Interviewer: The target is the catalytic domain of Mycobacterium tuberculosis L,D-transpeptidase 1: LIGVASISAHTFTVSRNGEVLRTMPASLGKPSRPTPIGSFHAMSKERTVVMDSRTIGIPLNSSDGYLLTAHYAVRVTWSGVYVHSAPWSVNSQGYANVSHGCINLSPDNAAWYFDAVTVGDPIEVV

The starting design is a 94-residue minibinder: MTWDDFYQFMKMNLIEQGVDMSDKKEFEKIKKKFKKMFEKAKKKKEKEGLSADEMADEMKKRFNKIRDELVKFMGKENFKNFLKSLKGFAKFYE

The two are predicted to dock like this:
Amino acid sequence: LIGVASISAHTFTVSRNGEVLRTMPASLGKPSRPTPIGSFHAMSKERTVVMDSRTIGIPLNSSDGYLLTAHYAVRVTWSGVYVHSAPWSVNSQGYANVSHGCINLSPDNAAWYFDAVTVGDPIEVV
Amino acid sequence: MTWDDFYQFMKMNLIEQGVDMSDKKEFEKIKKKFKKMFEKAKKKKEKEGLSADEMADEMKKRFNKIRDELVKFMGKENFKNFLKSLKGFAKFYE
Repeated sequence: LIGVASISAHTFTVSRNGEVLRTMPASLGKPSRPTPIGSFHAMSKERTVVMDSRTIGIPLNSSDGYLLTAHYAVRVTWSGVYVHSAPWSVNSQGYANVSHGCINLSPDNAAWYFDAVTVGDPIEVV
Repeated sequence: MTWDDFYQFMKMNLIEQGVDMSDKKEFEKIKKKFKKMFEKAKKKKEKEGLSADEMADEMKKRFNKIRDELVKFMGKENFKNFLKSLKGFAKFYE
């Protein structure tokens, strides 16, 4: 599988052998915390991951602090960028980049990608 | 399904919609109202065995009772989007 996250299109497109399997609405990192552009791989698959704002330097008690669980997480970077289920942002997916760097998908789309992807599969951010 | 689970879900929704939460006194007042409405919905879910869809509808009902205050706090469009997100929360924690 090859996943392509498009910052400008707000999509995550998955293909196999040159055939597009699914184009999914996505919300990527906001301008102040952008999703890094480049060539990556699925590094791990975790049914749940704790997203802790302290890992990116944001105190929990600040207005931008968070500590919550994300589902169907596929790690993209060692620094903690994931593709994951984000039911809290479905209305931004396909329309705006609002995350803290992660690639936010609807629960159904995140589950589909999680089940389909193999560790080592390419993930491109453009 | 706990208040802490819902609080973090709600906070992330508001952060990502760009809702201004920098006024700590205002936010603490709003947080108490969110907690009150959530706990009422949770009590009904536990008493009546509500499904995830029914719990989402109950939460929407409860938050609509304080619609004017929440719209003043976050804006009409952001409030509408917050209500839509409640189905995802309810299914995640069913």

Where do they meet?

Designer: The binder's first and fourth helices face a target strand around Leu67 to His71 and loops bearing Ser62, Trp88 and Val98. The structures are computed, and every effect on binding is a model's judgment of the interface, not a measurement.

Interviewer: Binder Glu16 hydrogen-bonds to target Trp88 and touches Val98. Does the E16V candidate hold on as well as before?

Designer: Yes, about as well in the prediction, so the starting design stays. Valine rests against target Trp88, Ser89 and Val98, perhaps offsetting the lost bond.

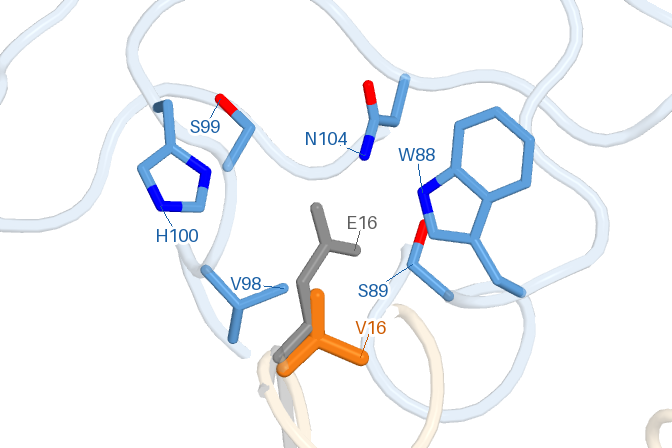
E16V near target Trp88 and Val98, with the old side chain gray, the new one orange and target residues blue. Throughout, dashed lines are the polar contacts of just the one model drawn; the description keeps to bonds found in a majority of the models.

Interviewer: Binder Phe92, in helix four, lies against target Thr69 and His71. Would F92H leave binding unaffected?

Designer: No, predicted binding rises sharply, making this the running best. Histidine hydrogen-bonds to target Thr69's side chain and backbone, makes a backbone bond to His71 and touches Pro87. A polar ring seems to suit this strand.

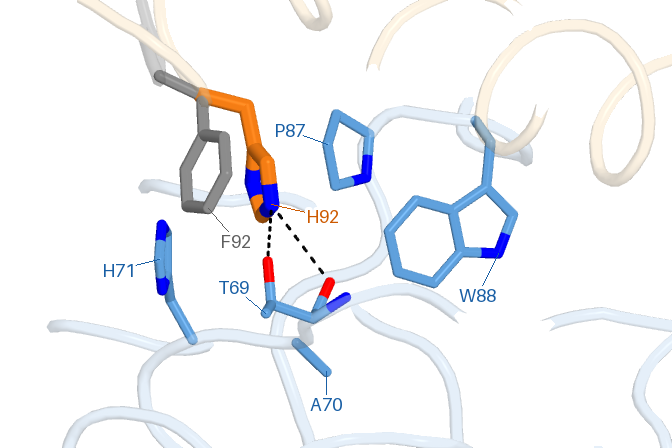
F92H beside target Thr69, His71 and Pro87.

Interviewer: Binder Lys11 bonds to the target backbone at Ser62 and Gly65, Asn13 to Trp88's backbone, and Asn81 to target Asn91. With K11T, N13R and N81T, does binding drop?

Designer: Yes, predicted binding drops steeply, and the binder cannot be placed reliably. Losing several polar anchors may explain it, but no single mutation can be blamed.

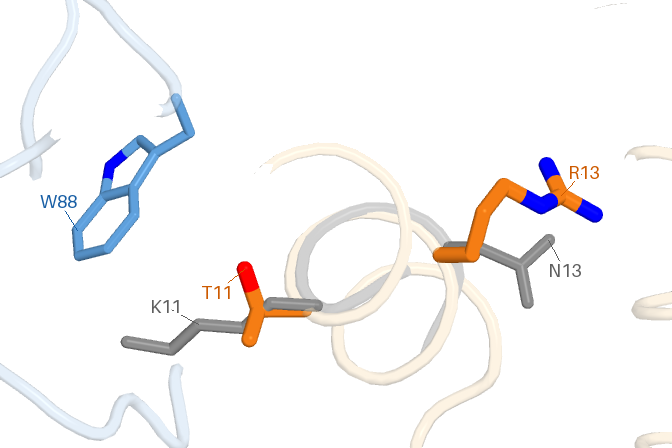
K11T and N13R near target Trp88, with the old binder laid onto the new pose.

Interviewer: Binder Asp53 and Arg62, in helix three, lack stable target contacts, while His92 bonds to target Thr69. Does a candidate with D53E, R62Q and H92M hold on as well?

Designer: No, it is predicted to hold less well. Methionine touches only target His71, and the other two still make no lasting contact, so histidine's lost bonds are the likeliest cause.

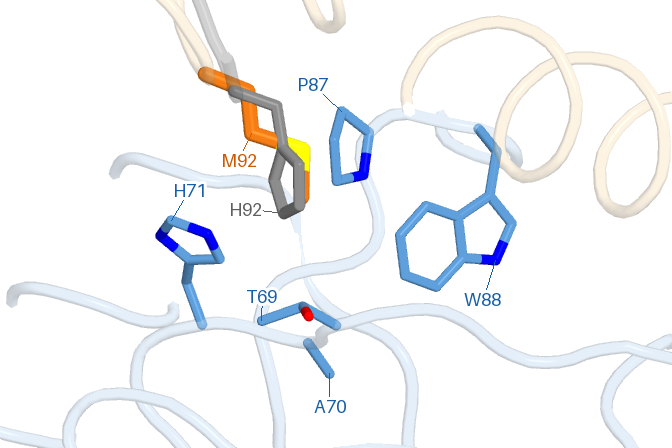
H92M beside target Thr69 and His71.

Interviewer: In helix one, binder Phe9 touches target Pro87 and Trp88, Ile15 touches target Asp64, and Glu16 target Val98. Would F9K, I15K and E16N leave binding unchanged?

Designer: No, computed binding falls sharply, with no dependable pose. Putting charges in place of two hydrophobic contacts could be costly, though the mutations aren't separated.

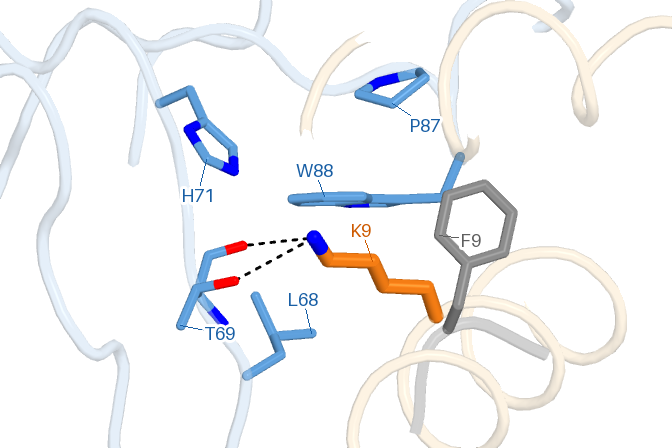
F9K near target Pro87 and Trp88.

Interviewer: Binder Tyr93, in the terminal loop, only grazes target Leu68 and Thr69. Judge Y93E: does binding drop?

Designer: Yes, by a wide predicted margin. Glutamate finds no stable contact, and binder His92 loses its bonds to target Thr69, although Glu16 gains bonds elsewhere. The tyrosine may help position its neighbor.

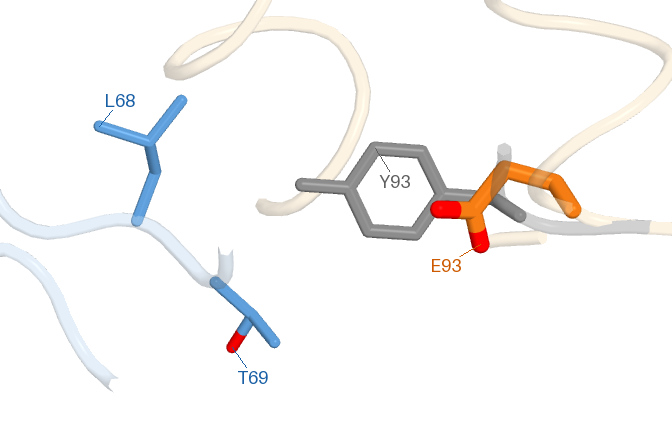
Y93E beside target Leu68 and Thr69.

Interviewer: Binder His92 bonds to target Thr69 and His71. Does H92Q keep as good a hold?

Designer: No, the modelled hold weakens. Glutamine touches target His71 and Pro87 and bonds to target Ser85, which apparently doesn't make up for histidine's lost bonds.

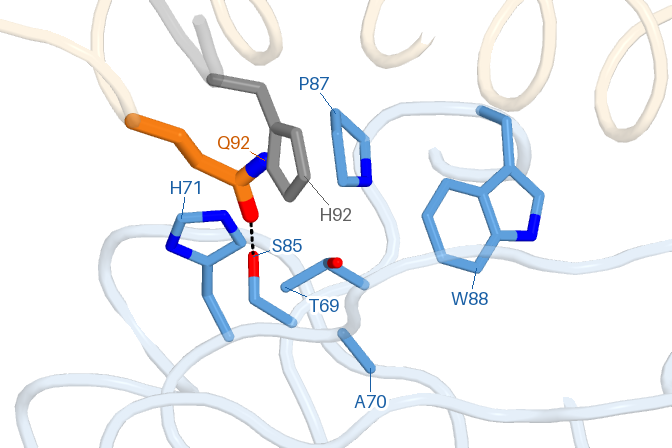
H92Q among target Thr69, His71 and Ser85.

Interviewer: Binder Met37, in helix two, and Asp53 have no lasting target contacts, unlike His92 on the target strand. Is binding unaffected by M37E, D53E and H92E?

Designer: No, it is expected to rise, and all three join the running best. Glu92 keeps the backbone bond to target His71, bonds to target Ser85 and reaches Pro107, while binder Glu16 bonds to target Trp88 and Asn104. Glutamine also reaches that serine, so this bond alone isn't the explanation. Charge might matter, but the credit belongs to the set.

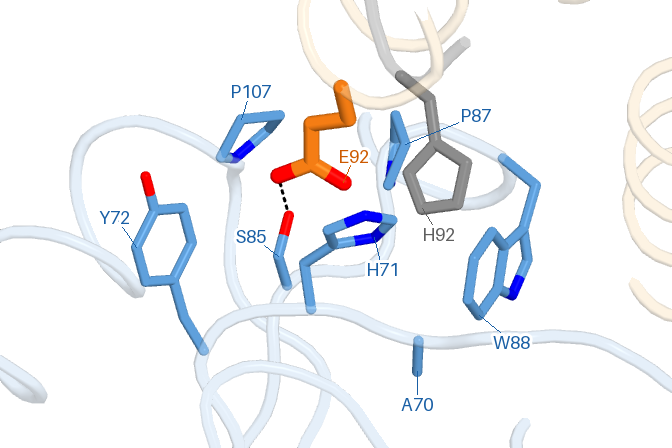
H92E among target His71, Ser85 and Pro107.

Interviewer: Binder Gly88, in helix four, skims target Pro87 and Pro107. Does binding drop with G88Y?

Designer: No, predicted binding holds steady, and glycine stays. Tyrosine covers both prolines and target Val90, but binder Gln8 and Lys11 each lose a bond to the target backbone, possibly cancelling the gain.

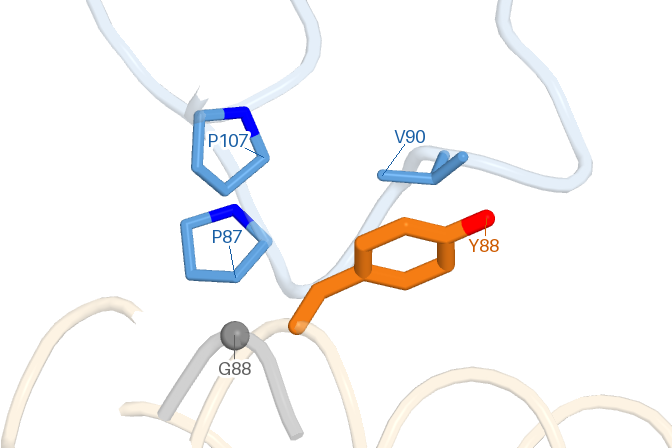
G88Y against target Pro87, Val90 and Pro107.

Interviewer: The binder's own Ser85 lightly brushes target Pro87 and Trp88. Does the S85F candidate hold on as well?

Designer: No, far less well in the model. Phenylalanine presses against both, but binder Glu92 loses its backbone bond to target His71 and its contact with Pro107. The bulk may displace helix four.

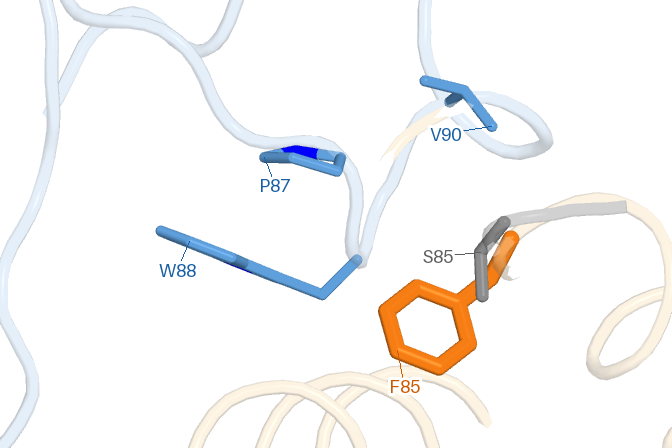
S85F beside target Pro87 and Trp88.

Interviewer: Binder Lys11 bonds to the target backbone at Ser62 and Gly65 and touches Ser63. Would K11Y leave binding unaffected?

Designer: No, computed binding drops heavily. Tyrosine hardly meets that loop, and binder Gln8 loses its grip on target Leu67. Lysine's flexible, charged tip probably suits the loop's backbone oxygens better than a ring does.

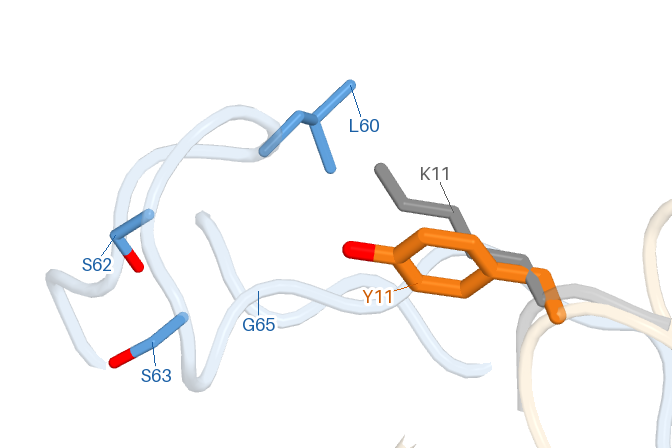
K11Y near target Ser62, Ser63 and Gly65.

Interviewer: Binder Gln8, in helix one, bonds to target Leu67's backbone and touches Leu67 and Leu68. Judge Q8W: does binding drop?

Designer: No, predicted binding climbs, giving a new running best. Tryptophan keeps those contacts and adds target Tyr66, while binder Lys11 gains a bond to target Leu60's backbone. The indole likely helps by offering both a hydrogen-bond donor and a broad hydrophobic face.

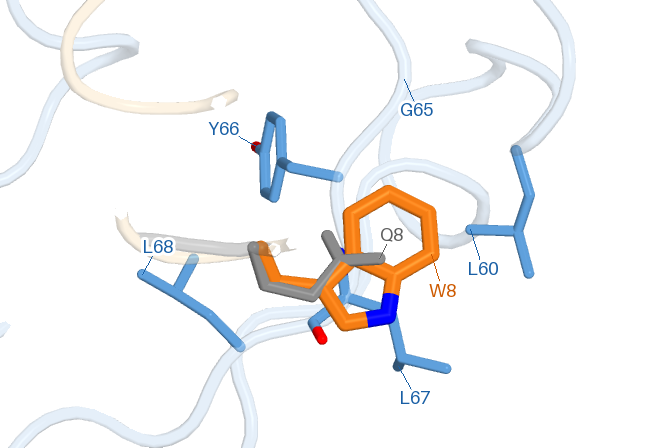
Q8W against target Tyr66, Leu67 and Leu68.

Interviewer: Binder Trp8 now spans target Tyr66 to Leu68. Does W8N hold on as well?

Designer: No, its expected hold is weaker. Asparagine keeps the backbone bond but loses target Tyr66, suggesting that the ring's surface matters.

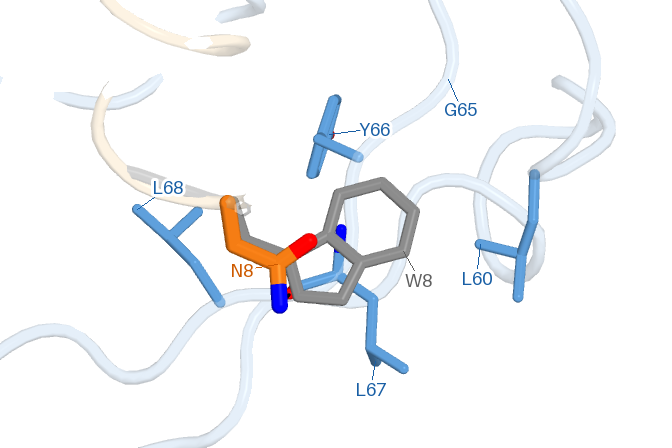
W8N beside target Tyr66 and Leu67.

Interviewer: Binder Asn81, in helix four, touches and bonds to target Asn91. Is it true that N81D leaves binding unaffected?

Designer: Yes, essentially, by prediction, so asparagine stays. Aspartate keeps those contacts and adds a backbone bond, and binder Lys91 forms a salt bridge with target Asp108. The contacts don't explain why no gain follows.

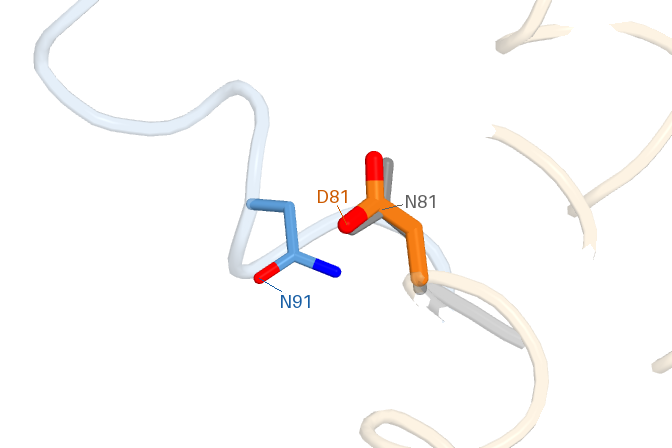
N81D beside target Asn91.

Interviewer: Binder Met12 nestles against target Tyr66, Leu68 and Trp88, Glu16 bonds to target Trp88 and Asn104, and binder Phe89 grazes target Pro87. With M12L, E16Y and F89W, does binding drop?

Designer: No, modelled binding stays level, and the running best stands. Leucine keeps methionine's partners, and tryptophan leans on target Pro87. Tyrosine trades glutamate's bonds for one to target His100 and wider contact. Gains and losses may balance.

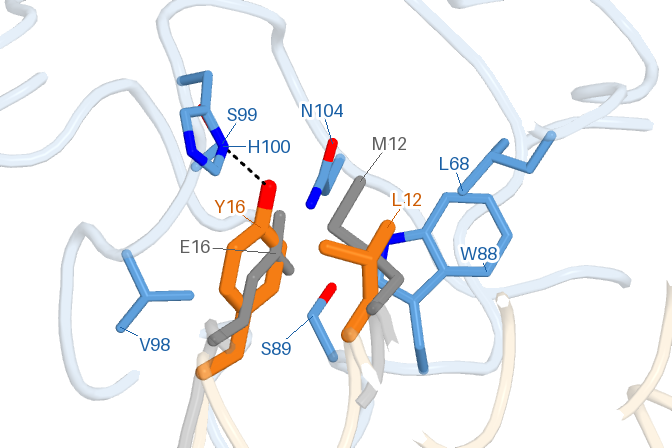
E16Y and M12L near target Leu68, Trp88 and His100.

Interviewer: And with E16Y alone, replacing that same bonded glutamate, is the hold as good?

Designer: No, it is predicted to weaken. Tyrosine again bonds to target His100, but binder Lys11, Ile15 and Met21 lose contacts with target Leu60, Asp64 and Ser63, respectively. This suggests that M12L, F89W or both compensate in the previous candidate.

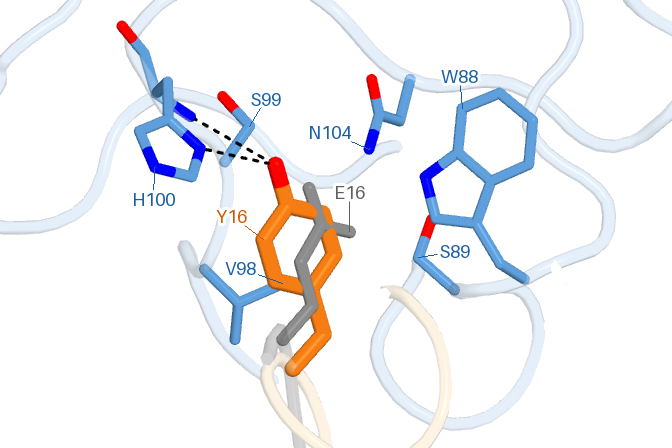
E16Y among target Trp88, His100 and Asn104.

Interviewer: Which design comes out best overall?

Designer: The one carrying Q8W, M37E, D53E and F92E, with a confidently modelled interface and far better predicted binding than the start: MTWDDFYWFMKMNLIEQGVDMSDKKEFEKIKKKFKKEFEKAKKKKEKEGLSAEEMADEMKKRFNKIRDELVKFMGKENFKNFLKSLKGFAKEYE

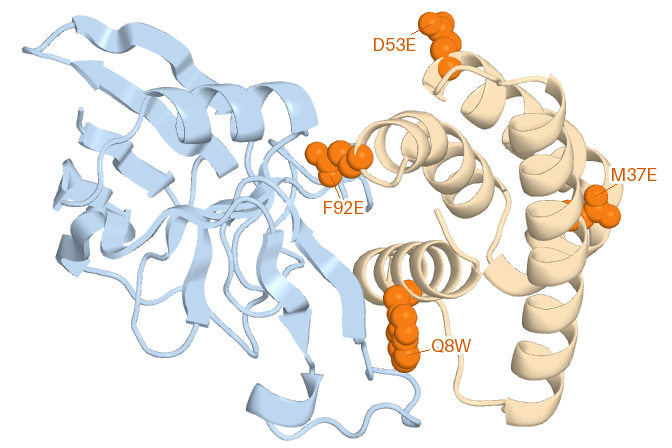
The final complex, with the target pale blue, the binder pale orange and side chains that differ from the start as orange spheres.

Interviewer: What does this target want from a binder?

Designer: In binder helix one, the predictions favor tryptophan at 8 against the target strand, lysine at 11 for the loop backbone, and glutamate at 16, where valine is also tolerated in the starting design. Hydrophobic Phe9 and Met12 and polar Asn13 surround target Trp88, though none is varied alone.

At the binder's other end, they favor asparagine or aspartate at 81, tyrosine at 93, and histidine at 92 or, better, glutamate there together with M37E and D53E. They disfavor a bulky ring at 85, tyrosine at 11 or alone at 16, and glutamate at 93. Added contacts seem to help most when the existing bonds to the target backbone survive.